# Side-chain substitutions in a minibinder against a halobacterial TusA protein

The target is a sulfurtransferase TusA family protein from Halobacteria.

Target sequence: MTDVFNPDVTIDSRGATCPGPMMDLIGKVKTLDPGTVVELQTSERNSTTDVPEWLEKAGHDLLEIEERDGHWNIYLEVN

Starting design: NEKEEILKEVKEFLEKMREFMEKNPKYVSKDWFRFYEWMEEDVEKVEDDDENEDIFEDLIALFDLIKKLFKRLIKKIEDLLSDDDD

Here is the predicted structure of the unmutated complex.
Amino acid sequence: MTDVFNPDVTIDSRGATCPGPMMDLIGKVKTLDPGTVVELQTSERNSTTDVPEWLEKAGHDLLEIEERDGHWNIYLEVN
Amino acid sequence: NEKEEILKEVKEFLEKMREFMEKNPKYVSKDWFRFYEWMEEDVEKVEDDDENEDIFEDLIALFDLIKKLFKRLIKKIEDLLSDDDD
């Protein structure tokens, strides 16, 4: 098992459907400093495409998408 | 003025969005109504501070996102209604 990311902030959006996870992510990222590593926890499959797309437009870095039993963990770095 | 045209487009979209959500409440989660309200608040912020480019850029980005996600929701609902599977 490789090292997992050590996020500075965890956003728990499990159980929420679209647009909940995206709203939670965008709202939180606005408050964070460059260099912050964020873990978004989502049960919404569409987040696995919506988040990377938004990160690219917003100029943030996607680090990893990790599938867990019952949800996804999406790791990103704020720029 | 370009800002006025964009604000008009946002307001027209929100009007249609609200109408759709009210007609289809069974398929629209509470997070969609919260997103609608968030957009209304951002419109007010832009109208109140016409010189703040940061809040206007935030509105544009959020508008692009809500359009994409809501169009996807509409498509999903239309597919569900066409498919009478229980």
């Amino acid at each position: 098992m490789t090292d997992v990311f050590n996020p500075d902030v965890t956003i728990d959006s499990r159980g929420a459907t679209c647009p909940g996870p995206m709203m939670d992510l965008i709202g939180k990222v606005k408050t964070l400093d460059p260099g912050t590593v964020v873990e978004l926890q989502t049960s919404e499959r569409n987040s696995t495409t919506d988040v990377p797309e938004w990160l690219e437009k917003a100029g943030h870095d996607l680090l990893e998408i990790e599938e867990r039993d019952g949800h996804w963990n999406i790791y990103l770095e704020v720029n | 003025n370009e800002k006025e045209e964009i604000l008009k487009e946002v307001k027209e979209f929100l009007e249609k969005m609200r109408e759709f959500m009210e007609k289809n409440p069974k398929y629209v989660s509470k997070d969609w109504f919260r997103f609608y309200e968030w957009m209304e608040e951002d419109v007010e912020k832009v109208e109140d501070d016409d010189e703040n480019e940061d809040i206007f850029e935030d509105l544009i980005a959020l508008f692009d996102l809500i359009k994409k996600l809501f169009k996807r929701l509409i498509k999903k609902i239309e597919d569900l209604l066409s498919d009478d599977d229980d």

All structures and effects on binding described here are inferred by computation rather than observed in experiments.

## Helix 2 and the surface around target Met23

The first step is W38M, in the binder's helix 2, where Trp38 lies against target Met23, Ile26 and Gly27. The substitution is predicted to make binding stronger. Met38 keeps the contact with Ile26, and in helix 3, binder Ala61 now meets target Lys57 while binder Asp64 forms a salt bridge with it. Binder Trp32 loses its hydrogen bond to the backbone of target Cys18, and binder Leu69 leaves target Met22. A slimmer, more flexible side chain may let both helices settle more comfortably. W38M is carried forward as the best design so far.

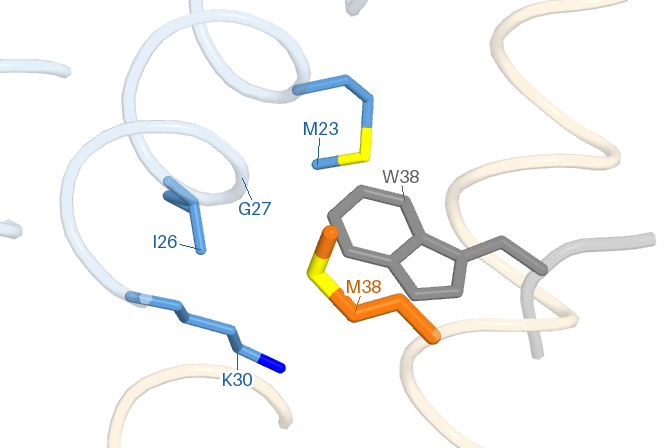
W38M beside target Met23, Ile26, Gly27 and Lys30, with the old side chain in gray, the new one in orange and the target's residues in blue. Each close-up shows one of several predicted models, with close polar atoms joined by dashes; the description keeps to bonds found in a majority of the models.

The next substitution, W32L, replaces a tryptophan of the same helix that rests on target Pro19. The prediction is that binding falls sharply. Leu32 makes no lasting contact with the target, although binder Leu65 gains one with target Asp50. Aromatic rings pair well with proline, and leucine probably lacks the reach and broad face to do the same. Trp32 stays.

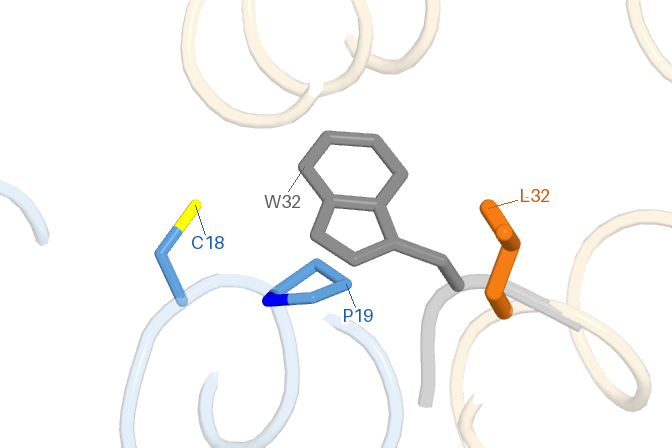
W32L, shown with target Cys18 and Pro19.

One turn along, F35L alters the phenylalanine that covers target Pro19 and Met23. All told, this variant is expected to bind about as well as the best design so far. Leu35 touches the same residues, while binder Ala61 reaches target Ala58 and binder Arg34 loses its salt bridge to target Asp24. A nonpolar side chain without a ring appears sufficient here, but the substitution is not adopted.

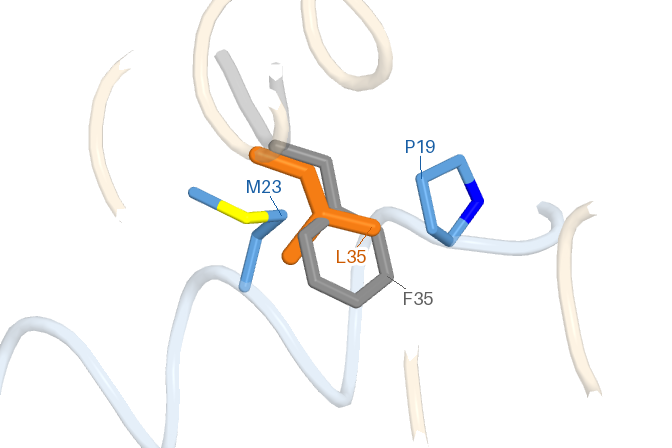
F35L, shown with target Pro19 and Met23.

## Helix 3 near target Met22 and Asp50

In the binder's helix 3, R72N replaces an arginine that leans on target Asn46 and pairs with target Asp50. For this variant, the predicted affinity holds steady. The shorter Asn72 has no persistent partner, so the arginine's contacts seem to contribute little, perhaps because water competes for them. The design is left as it was.

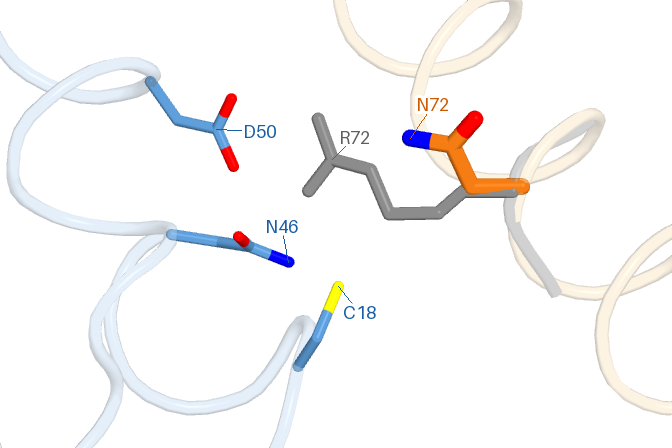
R72N near target Cys18, Asn46 and Asp50.

L65K puts a charge where binder Leu65 meets target Met22. The variant is modelled to associate less readily than the best design so far. Yet Lys65 touches target Met22, Asp50 and Trp54, hydrogen-bonds to the Asp50 backbone, and forms salt bridges with Asp50 and Glu53. Binder Phe35, Ala61 and Leu69 also gain contacts. These additions may fail to repay the cost of stripping water from a charged group in a partly nonpolar site. Leucine is retained.

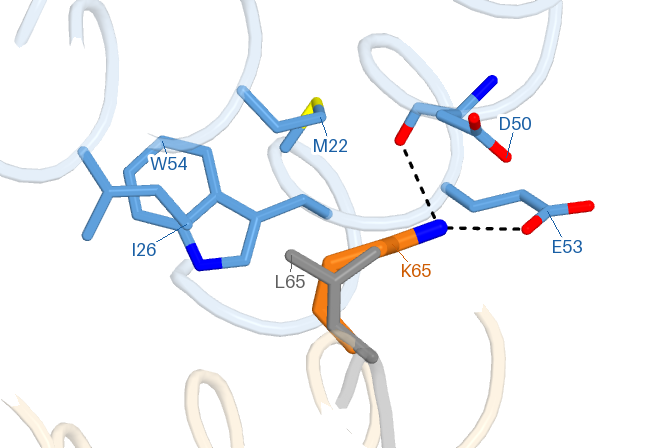
L65K among target Met22, Ile26, Asp50, Glu53 and Trp54.

L69K makes the same exchange a turn later, where binder Leu69 sits against target Cys18 and Pro19. It is predicted to make binding much weaker. Lys69 keeps Cys18 and pairs with target Asp50, but gives up Pro19. Binder Lys68 loses its own bridge to Asp50, and binder Asp31 and Met38 part from target Pro19 and Ile26, respectively. The lysine probably trades a close nonpolar fit for an ion pair that its neighbour already supplied, and it is not kept.

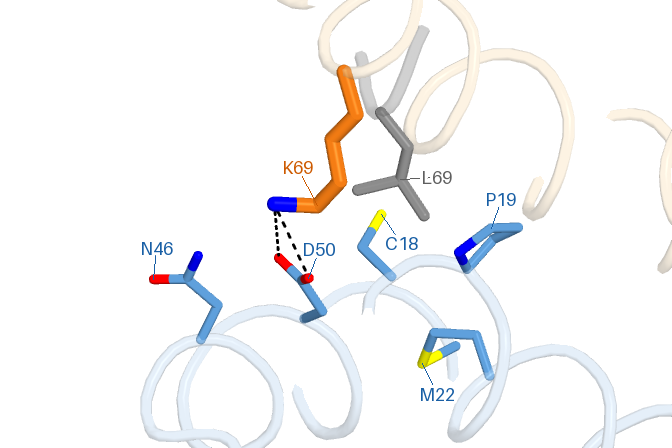
L69K with target Cys18, Pro19, Met22, Asn46 and Asp50.

## The margins of the interface

R34Y changes a helix 2 arginine that lies along target Met23, hydrogen-bonds to its backbone and forms a salt bridge with target Asp24. The computed verdict is that binding is essentially flat. Tyr34 preserves only the packing against Met23, while binder Leu69 regains target Met22. The arginine's polar interactions thus look dispensable, though tyrosine offers no gain and is set aside.

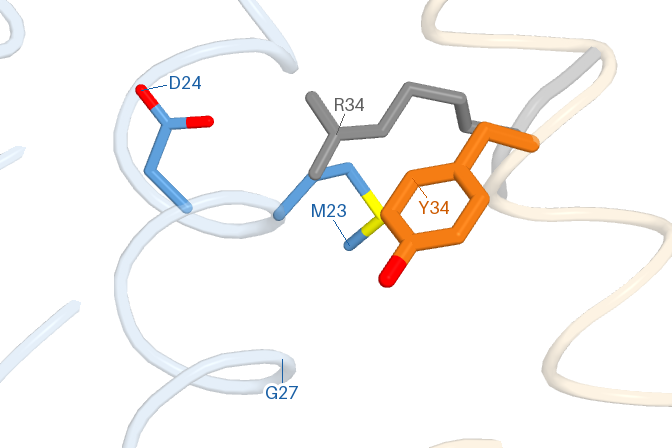
R34Y beside target Met23, Asp24 and Gly27.

A61P replaces the helix 3 alanine that touches target Lys57. Overall, the variant is predicted to bind no differently. Pro61 maintains that contact. Proline often disturbs a helix, but its compact ring seems to be accommodated here. The design keeps Ala61.

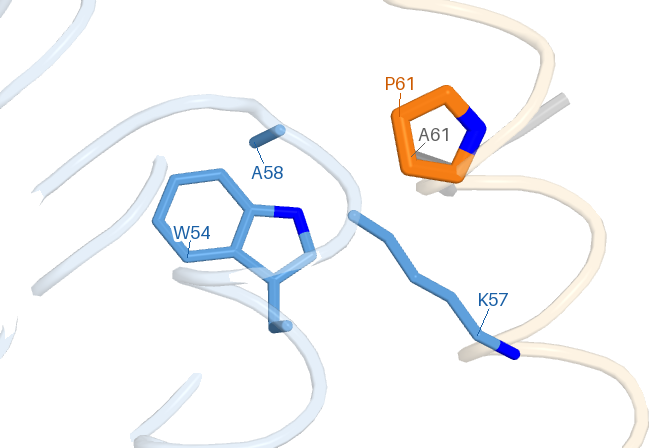
A61P facing target Trp54, Lys57 and Ala58.

Y36L concerns a helix 2 tyrosine with no regular contact with the target. The computed affinity stays about level. Leu36 likewise finds no partner, which suggests that this position has little part in recognition. The substitution is not carried forward.

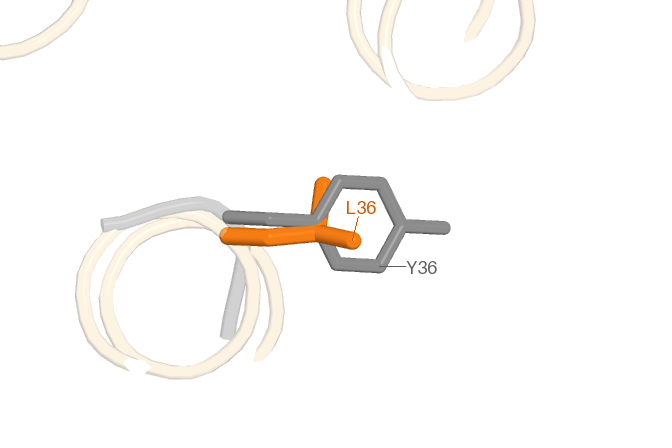
Y36L, with no target residue close enough to be drawn.

R72K returns to the binder arginine beside target Asn46 and Asp50, this time conserving its charge. The variant is expected to associate about as readily as the best design so far. Lys72 only grazes Asp50, and binder Ala61 picks up target Ala58. As with asparagine, giving up the arginine's contacts seems to cost little. Arg72 remains.

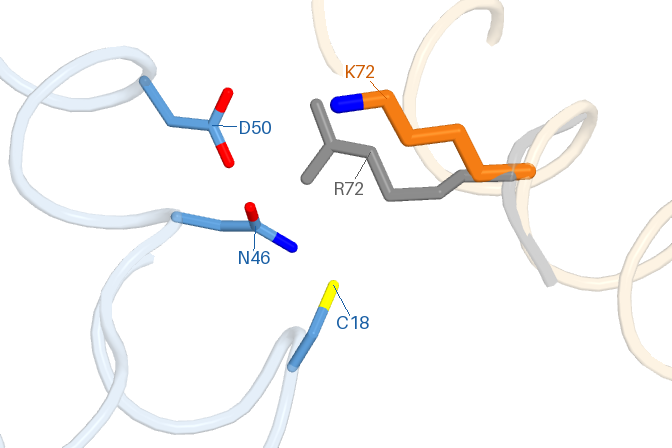
R72K near target Cys18, Asn46 and Asp50.

## Nonpolar side chains around target Pro19

L69M offers an unbranched, nonpolar replacement for the binder leucine that contacts target Cys18 and Pro19. It makes the predicted binding weaker. Met69 touches both and adds target Met22, so lost contacts do not explain the decline. Together with the lysine result, this suggests that the site prefers leucine's compact, branched shape to a long flexible chain. Leu69 is kept.

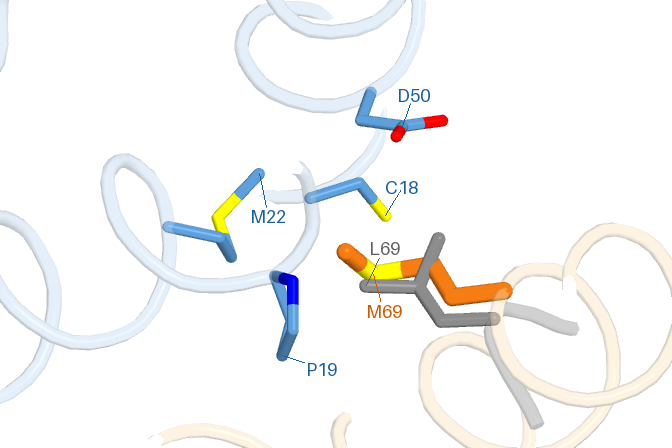
L69M with target Cys18, Pro19, Met22 and Asp50.

F35V places a much smaller residue where binder Phe35 spans target Pro19 and Met23. Here the model indicates little change in binding. Val35 still reaches both, while binder Ala61 gains target Ala58 and binder Leu65 gains target Asp50 and Trp54. Like leucine, valine apparently supplies enough nonpolar surface, but it does not displace Phe35.

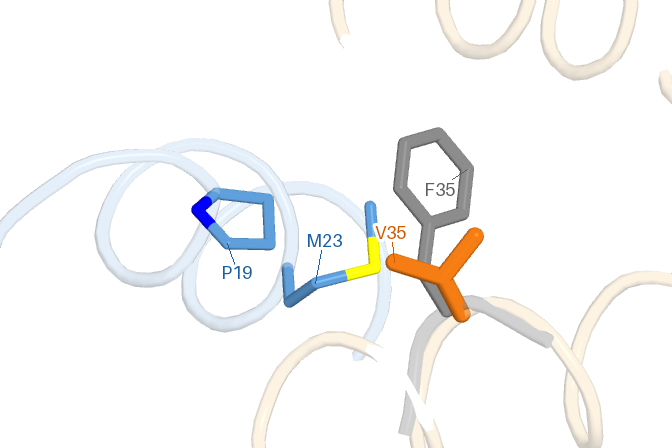
F35V, shown with target Pro19 and Met23.

## A binder loop and the helix 3 face near target Trp54

D50P alters the binder's own Asp50, a loop residue that makes no sustained contact with the target. On balance, the variant is predicted to bind the target more strongly. Pro50 makes no such contact either, so the interface offers no direct explanation. Proline may stiffen the loop and help hold the helices in place, or the removal of a negative charge may suit this acidic target. D50P joins W38M in the best design so far.

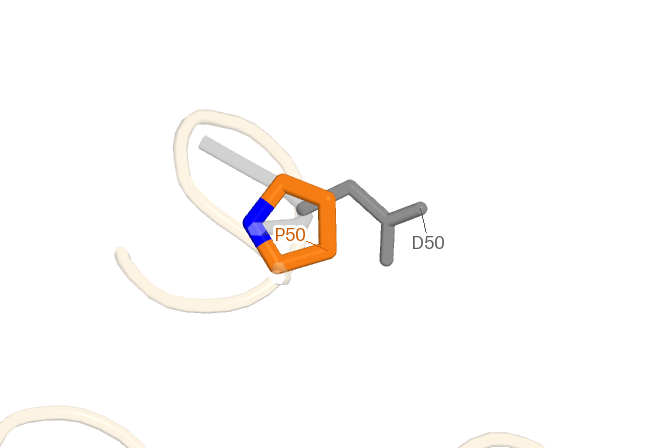
D50P in the binder's loop, with no target residue near enough to be drawn.

L62T introduces a small polar residue where Leu62, in the binder's helix 3, rests against target Ile26. For this variant, the predicted affinity declines. Thr62 hydrogen-bonds to target Trp54 but no longer touches Ile26. Binder Leu65 also meets Trp54, and binder Arg34 loses its bond to the target Met23 backbone. The new hydrogen bond is probably a poor exchange for covering a hydrophobic side chain, and Leu62 stays.

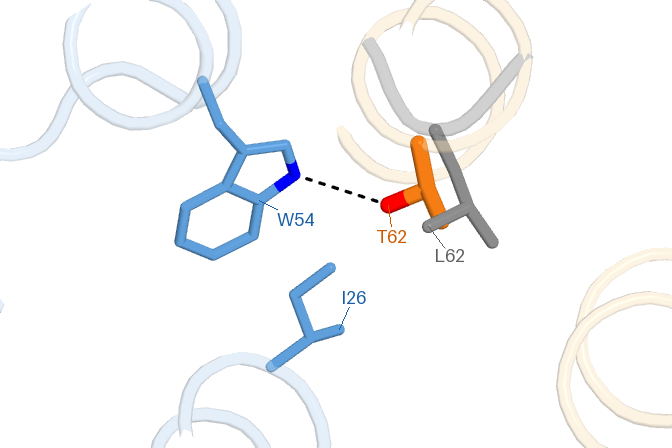
L62T with target Ile26 and Trp54.

A61M lengthens the binder alanine next to target Lys57. This variant is computed to associate less readily than the best design so far. Met61 touches target Lys57 and Ala58, and binder Trp32 gains target Cys18. However, the salt bridges from binder Asp64 to target Lys57 and from binder Asp42 to target Lys30 disappear, as does the hydrogen bond from binder Arg34 to the target Met23 backbone. The extra bulk may wedge this edge open, and the substitution is dropped.

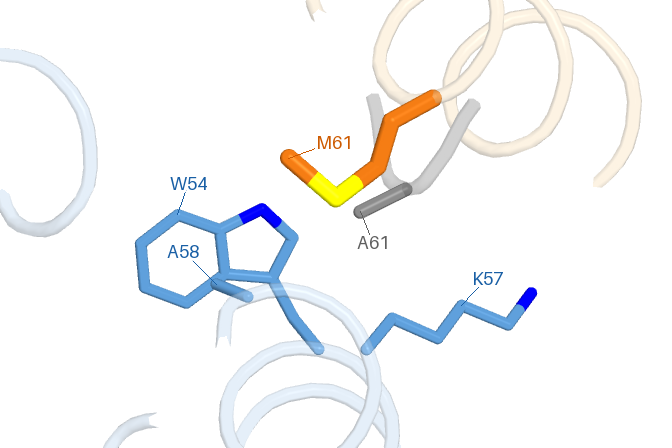
A61M facing target Trp54, Lys57 and Ala58.

A61L tests a branched side chain in place of the same alanine, again beside target Lys57. It is predicted to make binding weaker. Leu61 reaches target Lys57 and Ala58, and the same salt bridges to target Lys57 and Lys30 are lost. Since compact proline was tolerated earlier, size is the likely problem with both leucine and methionine. Ala61 is retained.

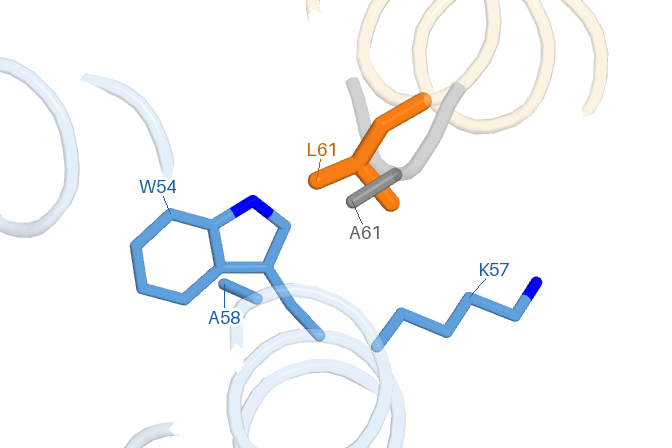
A61L facing target Trp54, Lys57 and Ala58.

## Position 35 and residues off the contact surface

F35W enlarges the binder ring that lies over target Pro19 and Met23. The prediction is that binding drops steeply. Trp35 extends to target Met22 and Ile26 as well, and binder Leu65 gains target Trp54, while binder Arg34 loses its hydrogen bond to the target Met23 backbone. Given that leucine and valine were tolerated, the indole probably overfills the space, and its added contacts may reflect crowding. Phe35 stays.

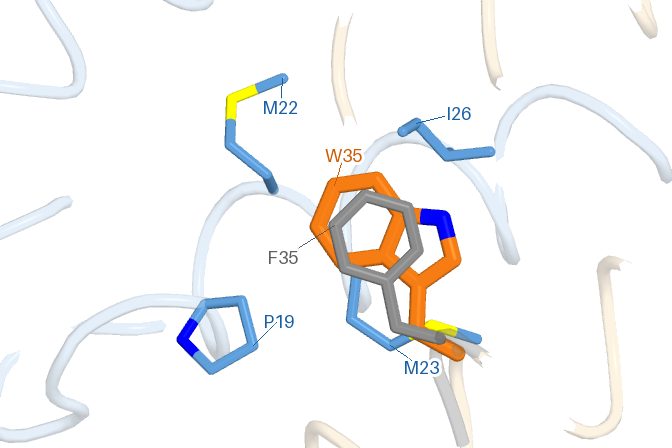
F35W among target Pro19, Met22, Met23 and Ile26.

E57D shortens a glutamate in the binder's helix 3 that has no stable partner on the target. All told, the variant is expected to bind much as before. Asp57 keeps the charge and also stays clear of the target, so there is probably little for the interface to register. It is not adopted.

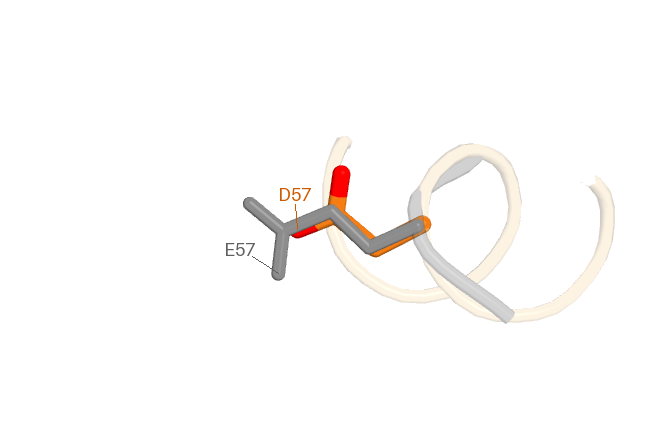
E57D, with no target residue within drawing range.

V10I adds a methylene group to a valine in the binder's helix 1, which does not engage the target. The modelled affinity holds steady. Ile10 also remains off the interface, although binder Met38 loses a contact with target Met23. The binder seems to absorb this conservative change, and Val10 is left in place.

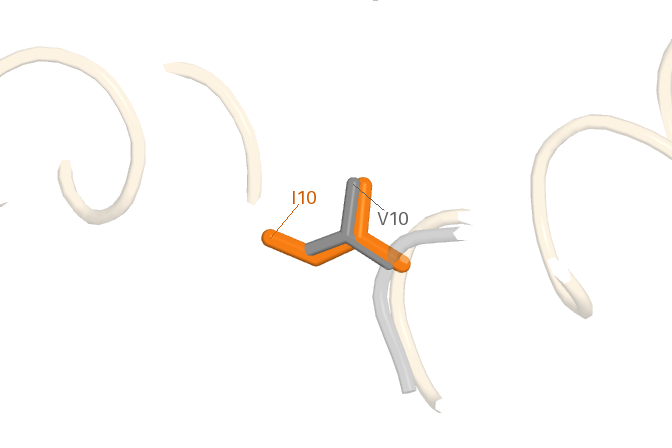
V10I, with no target residue close enough to be shown.

## What the target asks of a binder

The best design overall carries W38M and D50P. It is predicted to bind far better than the starting design, and its interface is modelled with confidence.

Final design: NEKEEILKEVKEFLEKMREFMEKNPKYVSKDWFRFYEMMEEDVEKVEDDPENEDIFEDLIALFDLIKKLFKRLIKKIEDLLSDDDD

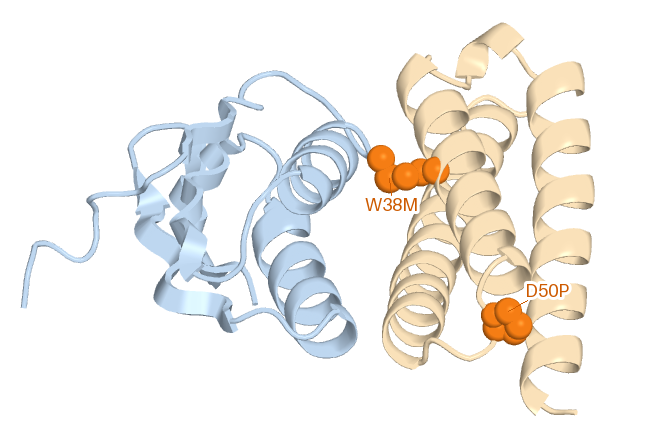
The whole final complex, with the target in pale blue, the binder in pale orange and the side chains that differ from the start as orange spheres.

The predictions favor a binder whose helices 2 and 3 cover the nonpolar surface formed by target Cys18, Pro19, Met22, Met23 and Ile26 with side chains of well-matched size. On helix 2, they favor tryptophan at position 32 against target Pro19, and methionine over tryptophan at position 38 against target Met23 and Ile26. Position 35 accepts phenylalanine, leucine or valine, but not tryptophan. On helix 3, they favor leucine at positions 62, 65 and 69, facing target Ile26, Met22 and Cys18, respectively. Position 61 should stay small, which seems to preserve the salt bridges to target Lys57 and Lys30.

Around this core, either Arg34 or Arg72 of the binder can give up its salt bridge with little predicted effect. Away from the target, proline is favored at loop position 50, while the substitutions tried at positions 10, 36 and 57 are neutral. The predictions argue against replacing the interface leucines with polar or charged residues, even when new hydrogen bonds or salt bridges form, and against adding bulk at positions 35 and 61 merely to touch more of the target.